# Reading the interface of a minibinder against GrdX

The starting design is a 66-residue minibinder that lays two helices and their connecting loop against GrdX, a protein from Clostridiaceae. All structures and binding outcomes here are computed, not measured.

Target sequence: MIERLFMVTNNPMSYEKFKESYRVIYIDGKMEDVYNRVRDEIHGGHKLLTHPLMGSVKPNETPYRTICVSEEKVKGTDADSVLLMENCIMTLRKFLSISPLPQYPESTLNDFQVIDYDLINHALE

Starting binder: SMTEEERKEIIEMSKRRLKYYQEMLEFLLQLDKELGSGSFPGYQSDLDHFRKKIKEYKEILRELEG

Computed backbone of the complex, before any changes:
Amino acid sequence: MIERLFMVTNNPMSYEKFKESYRVIYIDGKMEDVYNRVRDEIHGGHKLLTHPLMGSVKPNETPYRTICVSEEKVKGTDADSVLLMENCIMTLRKFLSISPLPQYPESTLNDFQVIDYDLINHALE
Amino acid sequence: SMTEEERKEIIEMSKRRLKYYQEMLEFLLQLDKELGSGSFPGYQSDLDHFRKKIKEYKEILRELEG
Repeated sequence: MIERLFMVTNNPMSYEKFKESYRVIYIDGKMEDVYNRVRDEIHGGHKLLTHPLMGSVKPNETPYRTICVSEEKVKGTDADSVLLMENCIMTLRKFLSISPLPQYPESTLNDFQVIDYDLINHALE
Repeated sequence: SMTEEERKEIIEMSKRRLKYYQEMLEFLLQLDKELGSGSFPGYQSDLDHFRKKIKEYKEILRELEG
């Protein structure tokens, strides 16, 4: 990842580990709340730097998501980011309509936190 | 050295995480199929990373269960 970035996440592990190196917006909420905040940032001129669905467990099977966006704003909006984010929101809603997020024990929640962190940390290398 | 309790915990964790990485790999391939070829930034890197993690957890399980 070359471009200056900030993160939007509901994963407390990603927040704690990345906040020393990056600006991190923590969302106390669901994956859809993370997606909606990223959508707002894109409409403010920021670009998606990571794919909201790529490199992740199915969106109805994990509670956690971390998404990177550019610190720098484009003039107006980035059309590719707008389209991609809208497609990802539609996909999230589709998966949730098939099956809601299960309730998980703490060991499984920790696994999903570790996996979300691992995927973003690998992408930043 | 590793206690029997520690060994069992690592086996169970490794089984859970192996399943998750396998599901993530399958989802990544399905996502590529539905949204286009592997033109997304980071697609090949993510694919390679998932395969690496799957191999790592399989090796841990082979050593501890085998």

On the binder's first helix, R16 and R17 form salt bridges with target D111, while Y20, Y21 and M24 gather around target I115. Farther along, binder F27, L28, L31 and the loop residue F40 cover the target loop from H51 to K58. The second helix reaches target D118, L119 and H122.

## R16E/E23N/F27H

R16E/E23N/F27H sharply reduces predicted binding, and the mutant cannot be placed reliably. Binder E23 sits near the like-charged target E61, so neutralizing it looks harmless, but E16 turns a salt bridge with target D111 into a likely repulsion, and H27 makes a packing residue more polar. The starting design remains the template.

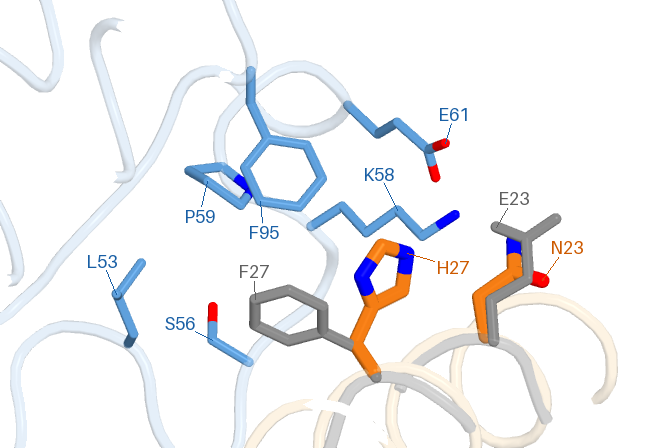
F27H and E23N laid onto the template's pose near target K58, E61 and F95, with old side chains gray, new ones orange and target residues blue. In every panel, a dashed line is a polar contact in that particular model; the discussion ignores those that don't recur across predictions.

## Y20I

Y20I is predicted to boost binding greatly and becomes the template. Isoleucine keeps the contacts with target F112 and I115 but leaves D111, against which binder R16 now packs. The smaller hydrophobe probably lets the helix seat more snugly.

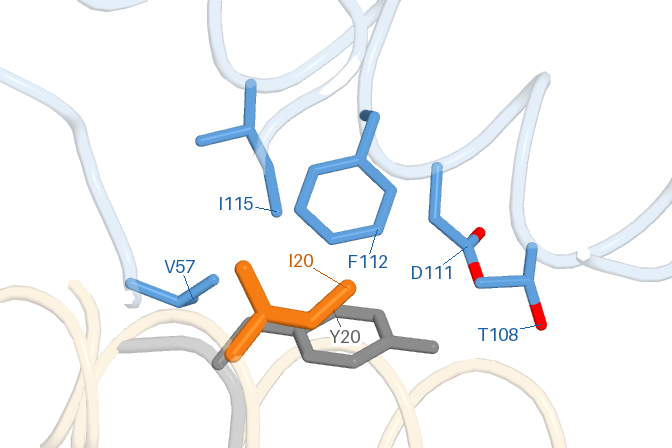
Y20I beside target D111, F112 and I115.

## R16E/R17K/D46E

With R16E/R17K/D46E, predicted affinity decreases steeply, and no dependable pose emerges. K17 keeps its charge, as does E46, which replaces an aspartate lying against target M54. That leaves the charge reversal beside target D111 as the main suspect, though it is not isolated.

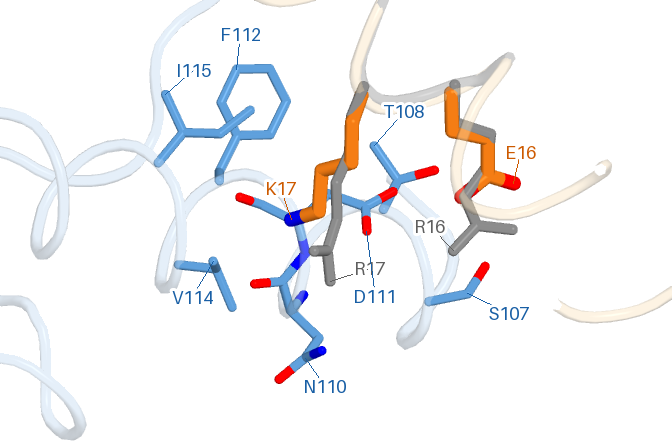
R16E and R17K superimposed on the template's pose, near target S107, D111 and V114.

## I20L/H49F

I20L/H49F leaves predicted binding essentially unchanged and is not kept. Leucine touches target F112 and I115 as isoleucine does. Phenylalanine trades histidine's hydrogen bond to target D118 for broader packing across D118, L119 and H122, perhaps an even exchange.

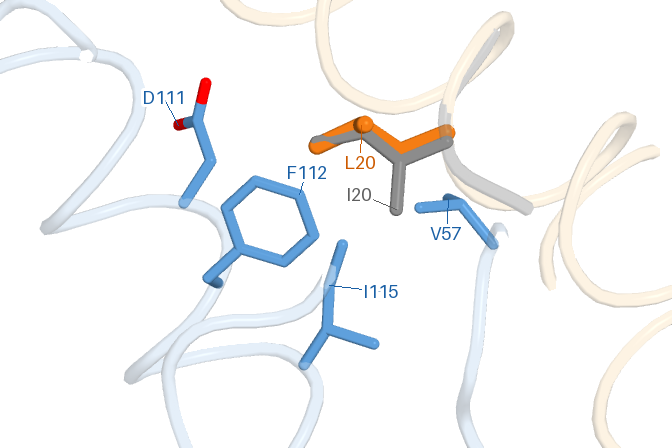
I20L next to target F112 and I115.

## R17E

R17E alone is predicted to diminish binding severely. The template's arginine lies along target V114 and I115 and pairs with D111, whereas the mutant has no trustworthy placement. Setting one carboxylate against another is the likely cause.

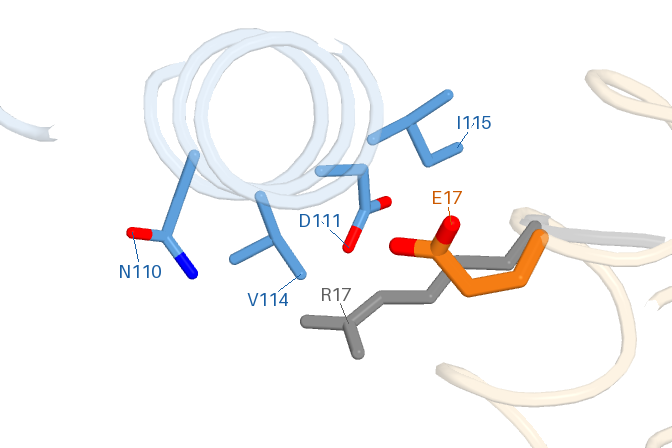
R17E overlaid on the template's pose, facing target D111, V114 and I115.

## R17F/D46P

Predicted binding is reduced for R17F/D46P. Phenylalanine covers the same target residues as arginine but cannot make the salt bridge to D111. Proline shifts the contact at binder position 46 from target M54 to G55 and may strain the second helix, so either mutation could be responsible.

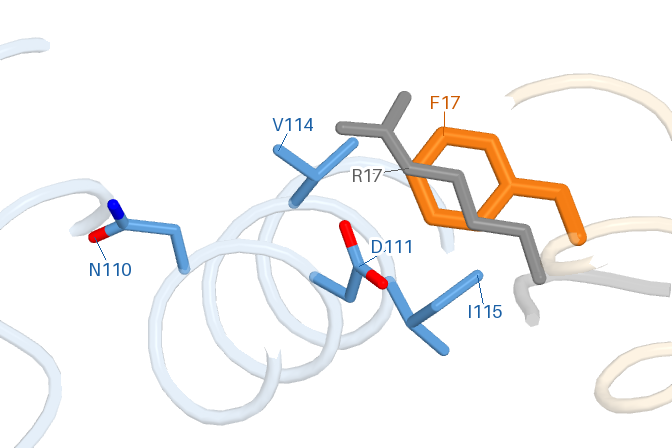
R17F with target D111, V114 and I115.

## F27M/H49T

F27M/H49T brings a large decrease in predicted affinity. The binder's ring spans target S56, V57 and P59, while methionine touches V57 and K58. Threonine loses the hydrogen bond to target D118, and a new salt bridge there from binder K53 apparently does not compensate.

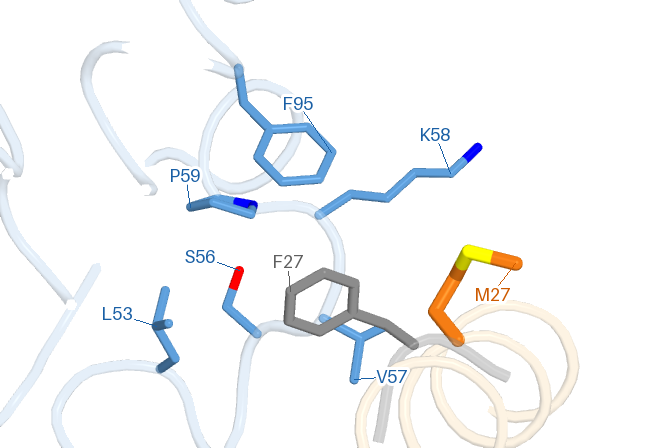
F27M against the target loop from S56 to P59.

## R16N/F40V

R16N/F40V is predicted to diminish binding. Asparagine only grazes target D111, without a salt bridge, and valine retains target M54 but no longer reaches H51. Both shorter side chains give something up, and the Y20I template stays.

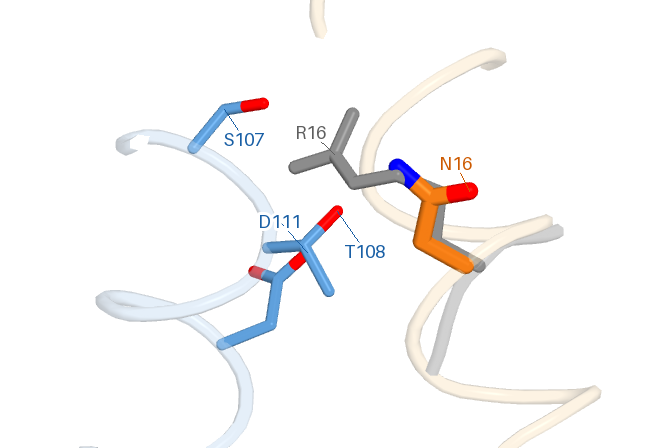
R16N near target S107, T108 and D111.

## M24V/L35Q

Predicted binding is improved by M24V/L35Q, which becomes the template. Binder L35 has no consistent partner, whereas glutamine hydrogen-bonds to target N87 and T91. Valine holds on to target G55, S56 and V57 but loses I115. The added hydrogen bonds plausibly explain the gain, although neither mutation is tested alone.

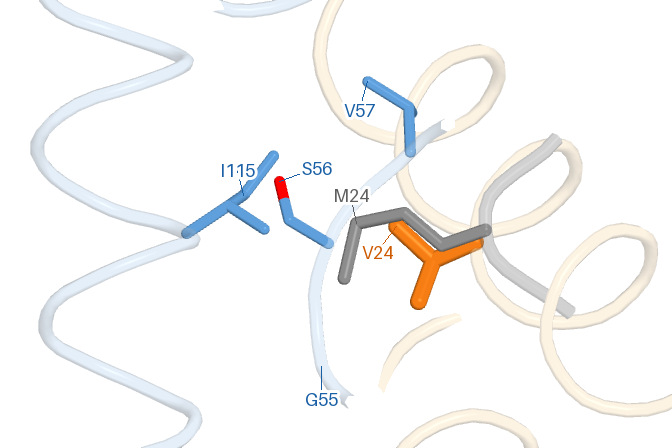
M24V among target G55, S56, V57 and I115.

## R17A/Y21R

For R17A/Y21R, predicted binding is greatly reduced and the pose becomes uncertain. Alanine cannot reproduce arginine's salt bridge with target D111, and the tyrosine that touches target I115 and hydrogen-bonds to D118 is gone. An arginine near D118 sounds attractive, but it does not rescue the pair.

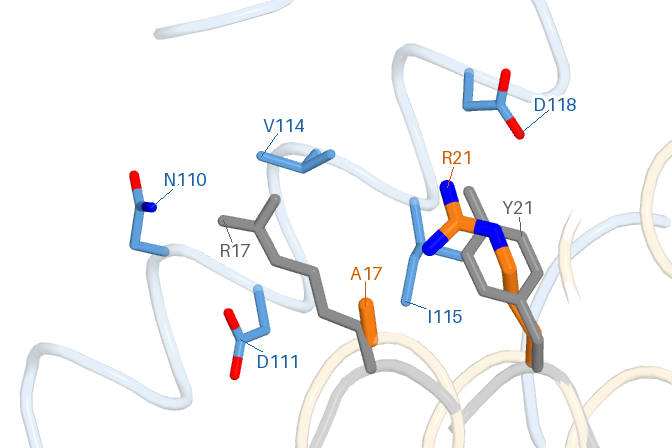
R17A and Y21R mapped onto the template's pose, beside target D111, I115 and D118.

## S37I

S37I makes no appreciable difference to predicted affinity, so the template stands. In the binder's loop, serine just brushes target H51 and M54, and isoleucine packs against both. Extra contact evidently need not mean a better design.

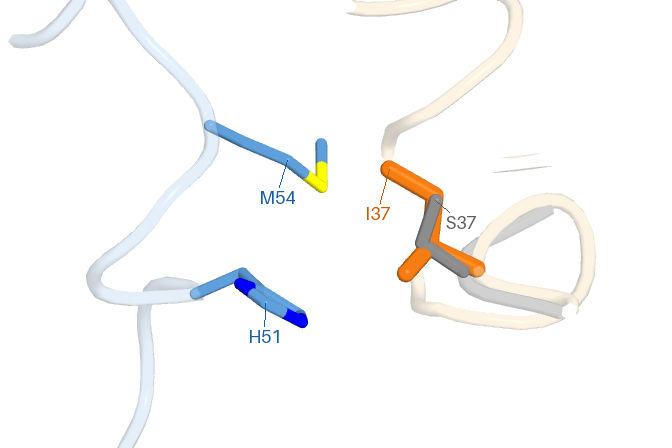
S37I alongside target H51 and M54.

## V24M/L28A/S37I

Predicted affinity increases with V24M/L28A/S37I, and all three mutations are carried forward. The restored methionine again links the target's G55–V57 stretch to I115, alanine still touches target M54, and isoleucine rests on target H51. Since S37I alone is neutral, the benefit probably involves methionine's reach, reduced bulk at binder position 28, or the combination.

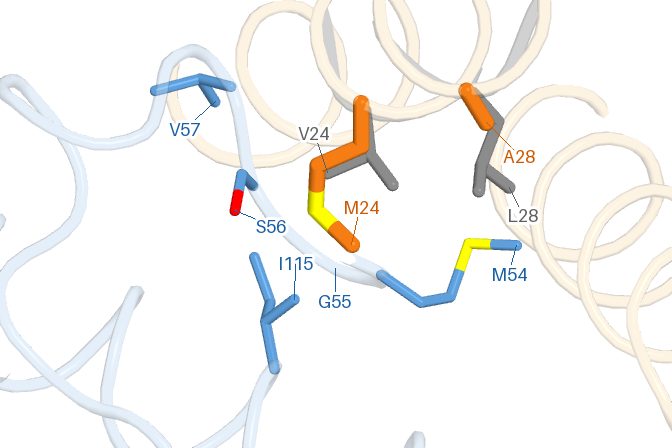
V24M and L28A over target M54 to V57 and I115.

## K53N

Predicted binding is about the same with K53N, which is not retained. The binder's lysine makes only glancing contact with target D118 and asparagine has no steady partner, suggesting a peripheral position.

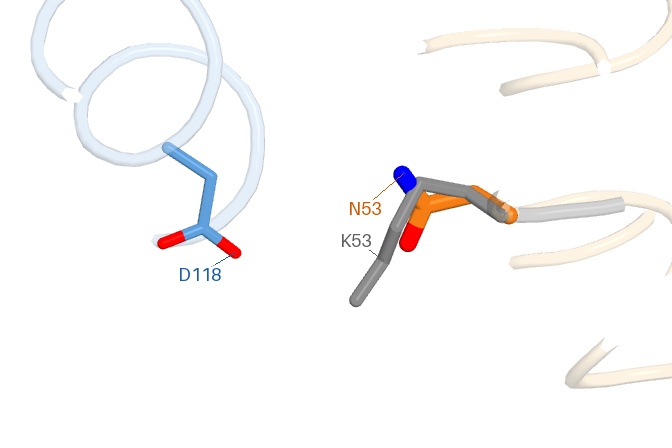
K53N and target D118.

## D46T/H49F

D46T/H49F leaves predicted affinity level, and the template is unchanged. Threonine keeps target M54 but releases L119, which phenylalanine now covers along with D118 and H122. As in I20L/H49F, packing seems able to stand in for hydrogen bonding to target D118.

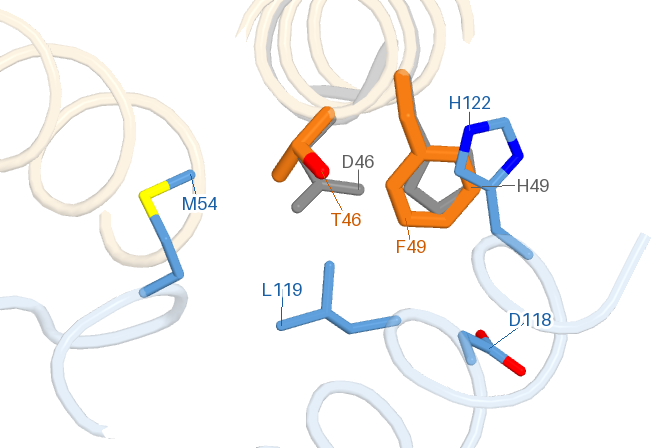
D46T and H49F with target M54, D118, L119 and H122.

## Y21L

Y21L is neutral for predicted binding and is not adopted. Leucine preserves the packing against target I115 without tyrosine's hydrogen bond to D118, so that bond appears dispensable.

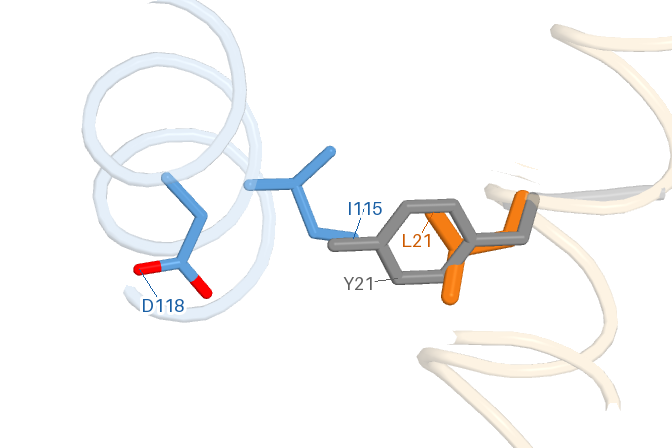
Y21L beside target I115 and D118.

## M24Y/A28F

M24Y/A28F is predicted to diminish binding substantially. Tyrosine adds a hydrogen bond to the backbone of target G55 and reaches L119, and phenylalanine still contacts target M54. However, binder Y43 and F50 lose M54, and binder I20 loses target V57. The two rings may be crowding their neighbors off the surface.

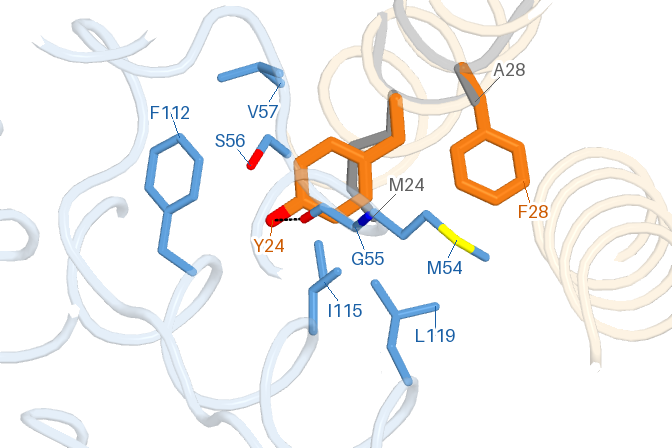
M24Y and A28F near target M54, G55, V57 and L119.

## F27V

With F27V, predicted binding is effectively unchanged, and the template stays. Valine keeps only target V57, giving up S56, P59 and F95. The contacts do not explain why this is tolerated, but it cautions against blaming the F27M/H49T result simply on the missing ring.

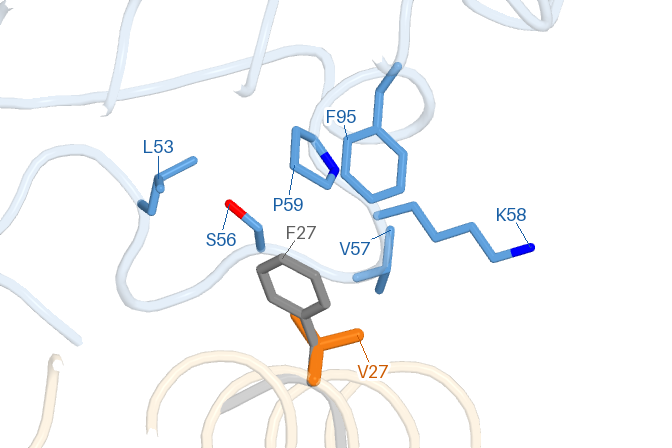
F27V with target S56, V57, P59 and F95.

## What GrdX wants from a binder

The best design overall is the V24M/L28A/S37I mutant. It differs from the start by Y20I/L28A/L35Q/S37I, and its predicted binding is greatly improved.

Final binder: SMTEEERKEIIEMSKRRLKIYQEMLEFALQLDKEQGIGSFPGYQSDLDHFRKKIKEYKEILRELEG

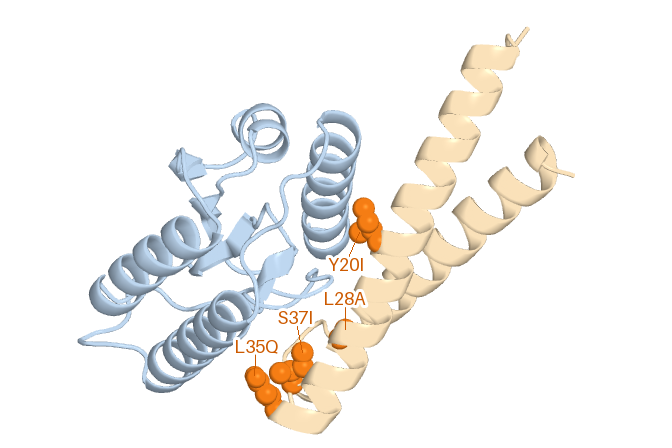
The final complex, with the target pale blue, the binder pale orange and side chains that differ from the start as orange spheres.

The predictions favor arginines at binder positions 16 and 17, facing target D111. Every mutant that alters either fares worse, though only position 17 is tested alone. They also favor an aliphatic residue over tyrosine at position 20, against target F112 and I115. The best combination adds methionine at 24 across the target's G55–V57 stretch, alanine at 28 over target M54, and glutamine at 35 reaching target N87 and T91. It retains the binder's F40 against target H51.

There is more latitude at binder positions 21, 27, 37 and 53, and position 49 appears to accept histidine or phenylalanine. The predictions argue most clearly against an acidic residue opposite target D111. They also disfavor paired aromatics at binder positions 24 and 28, the F27M/H49T combination and, less certainly, proline at 46.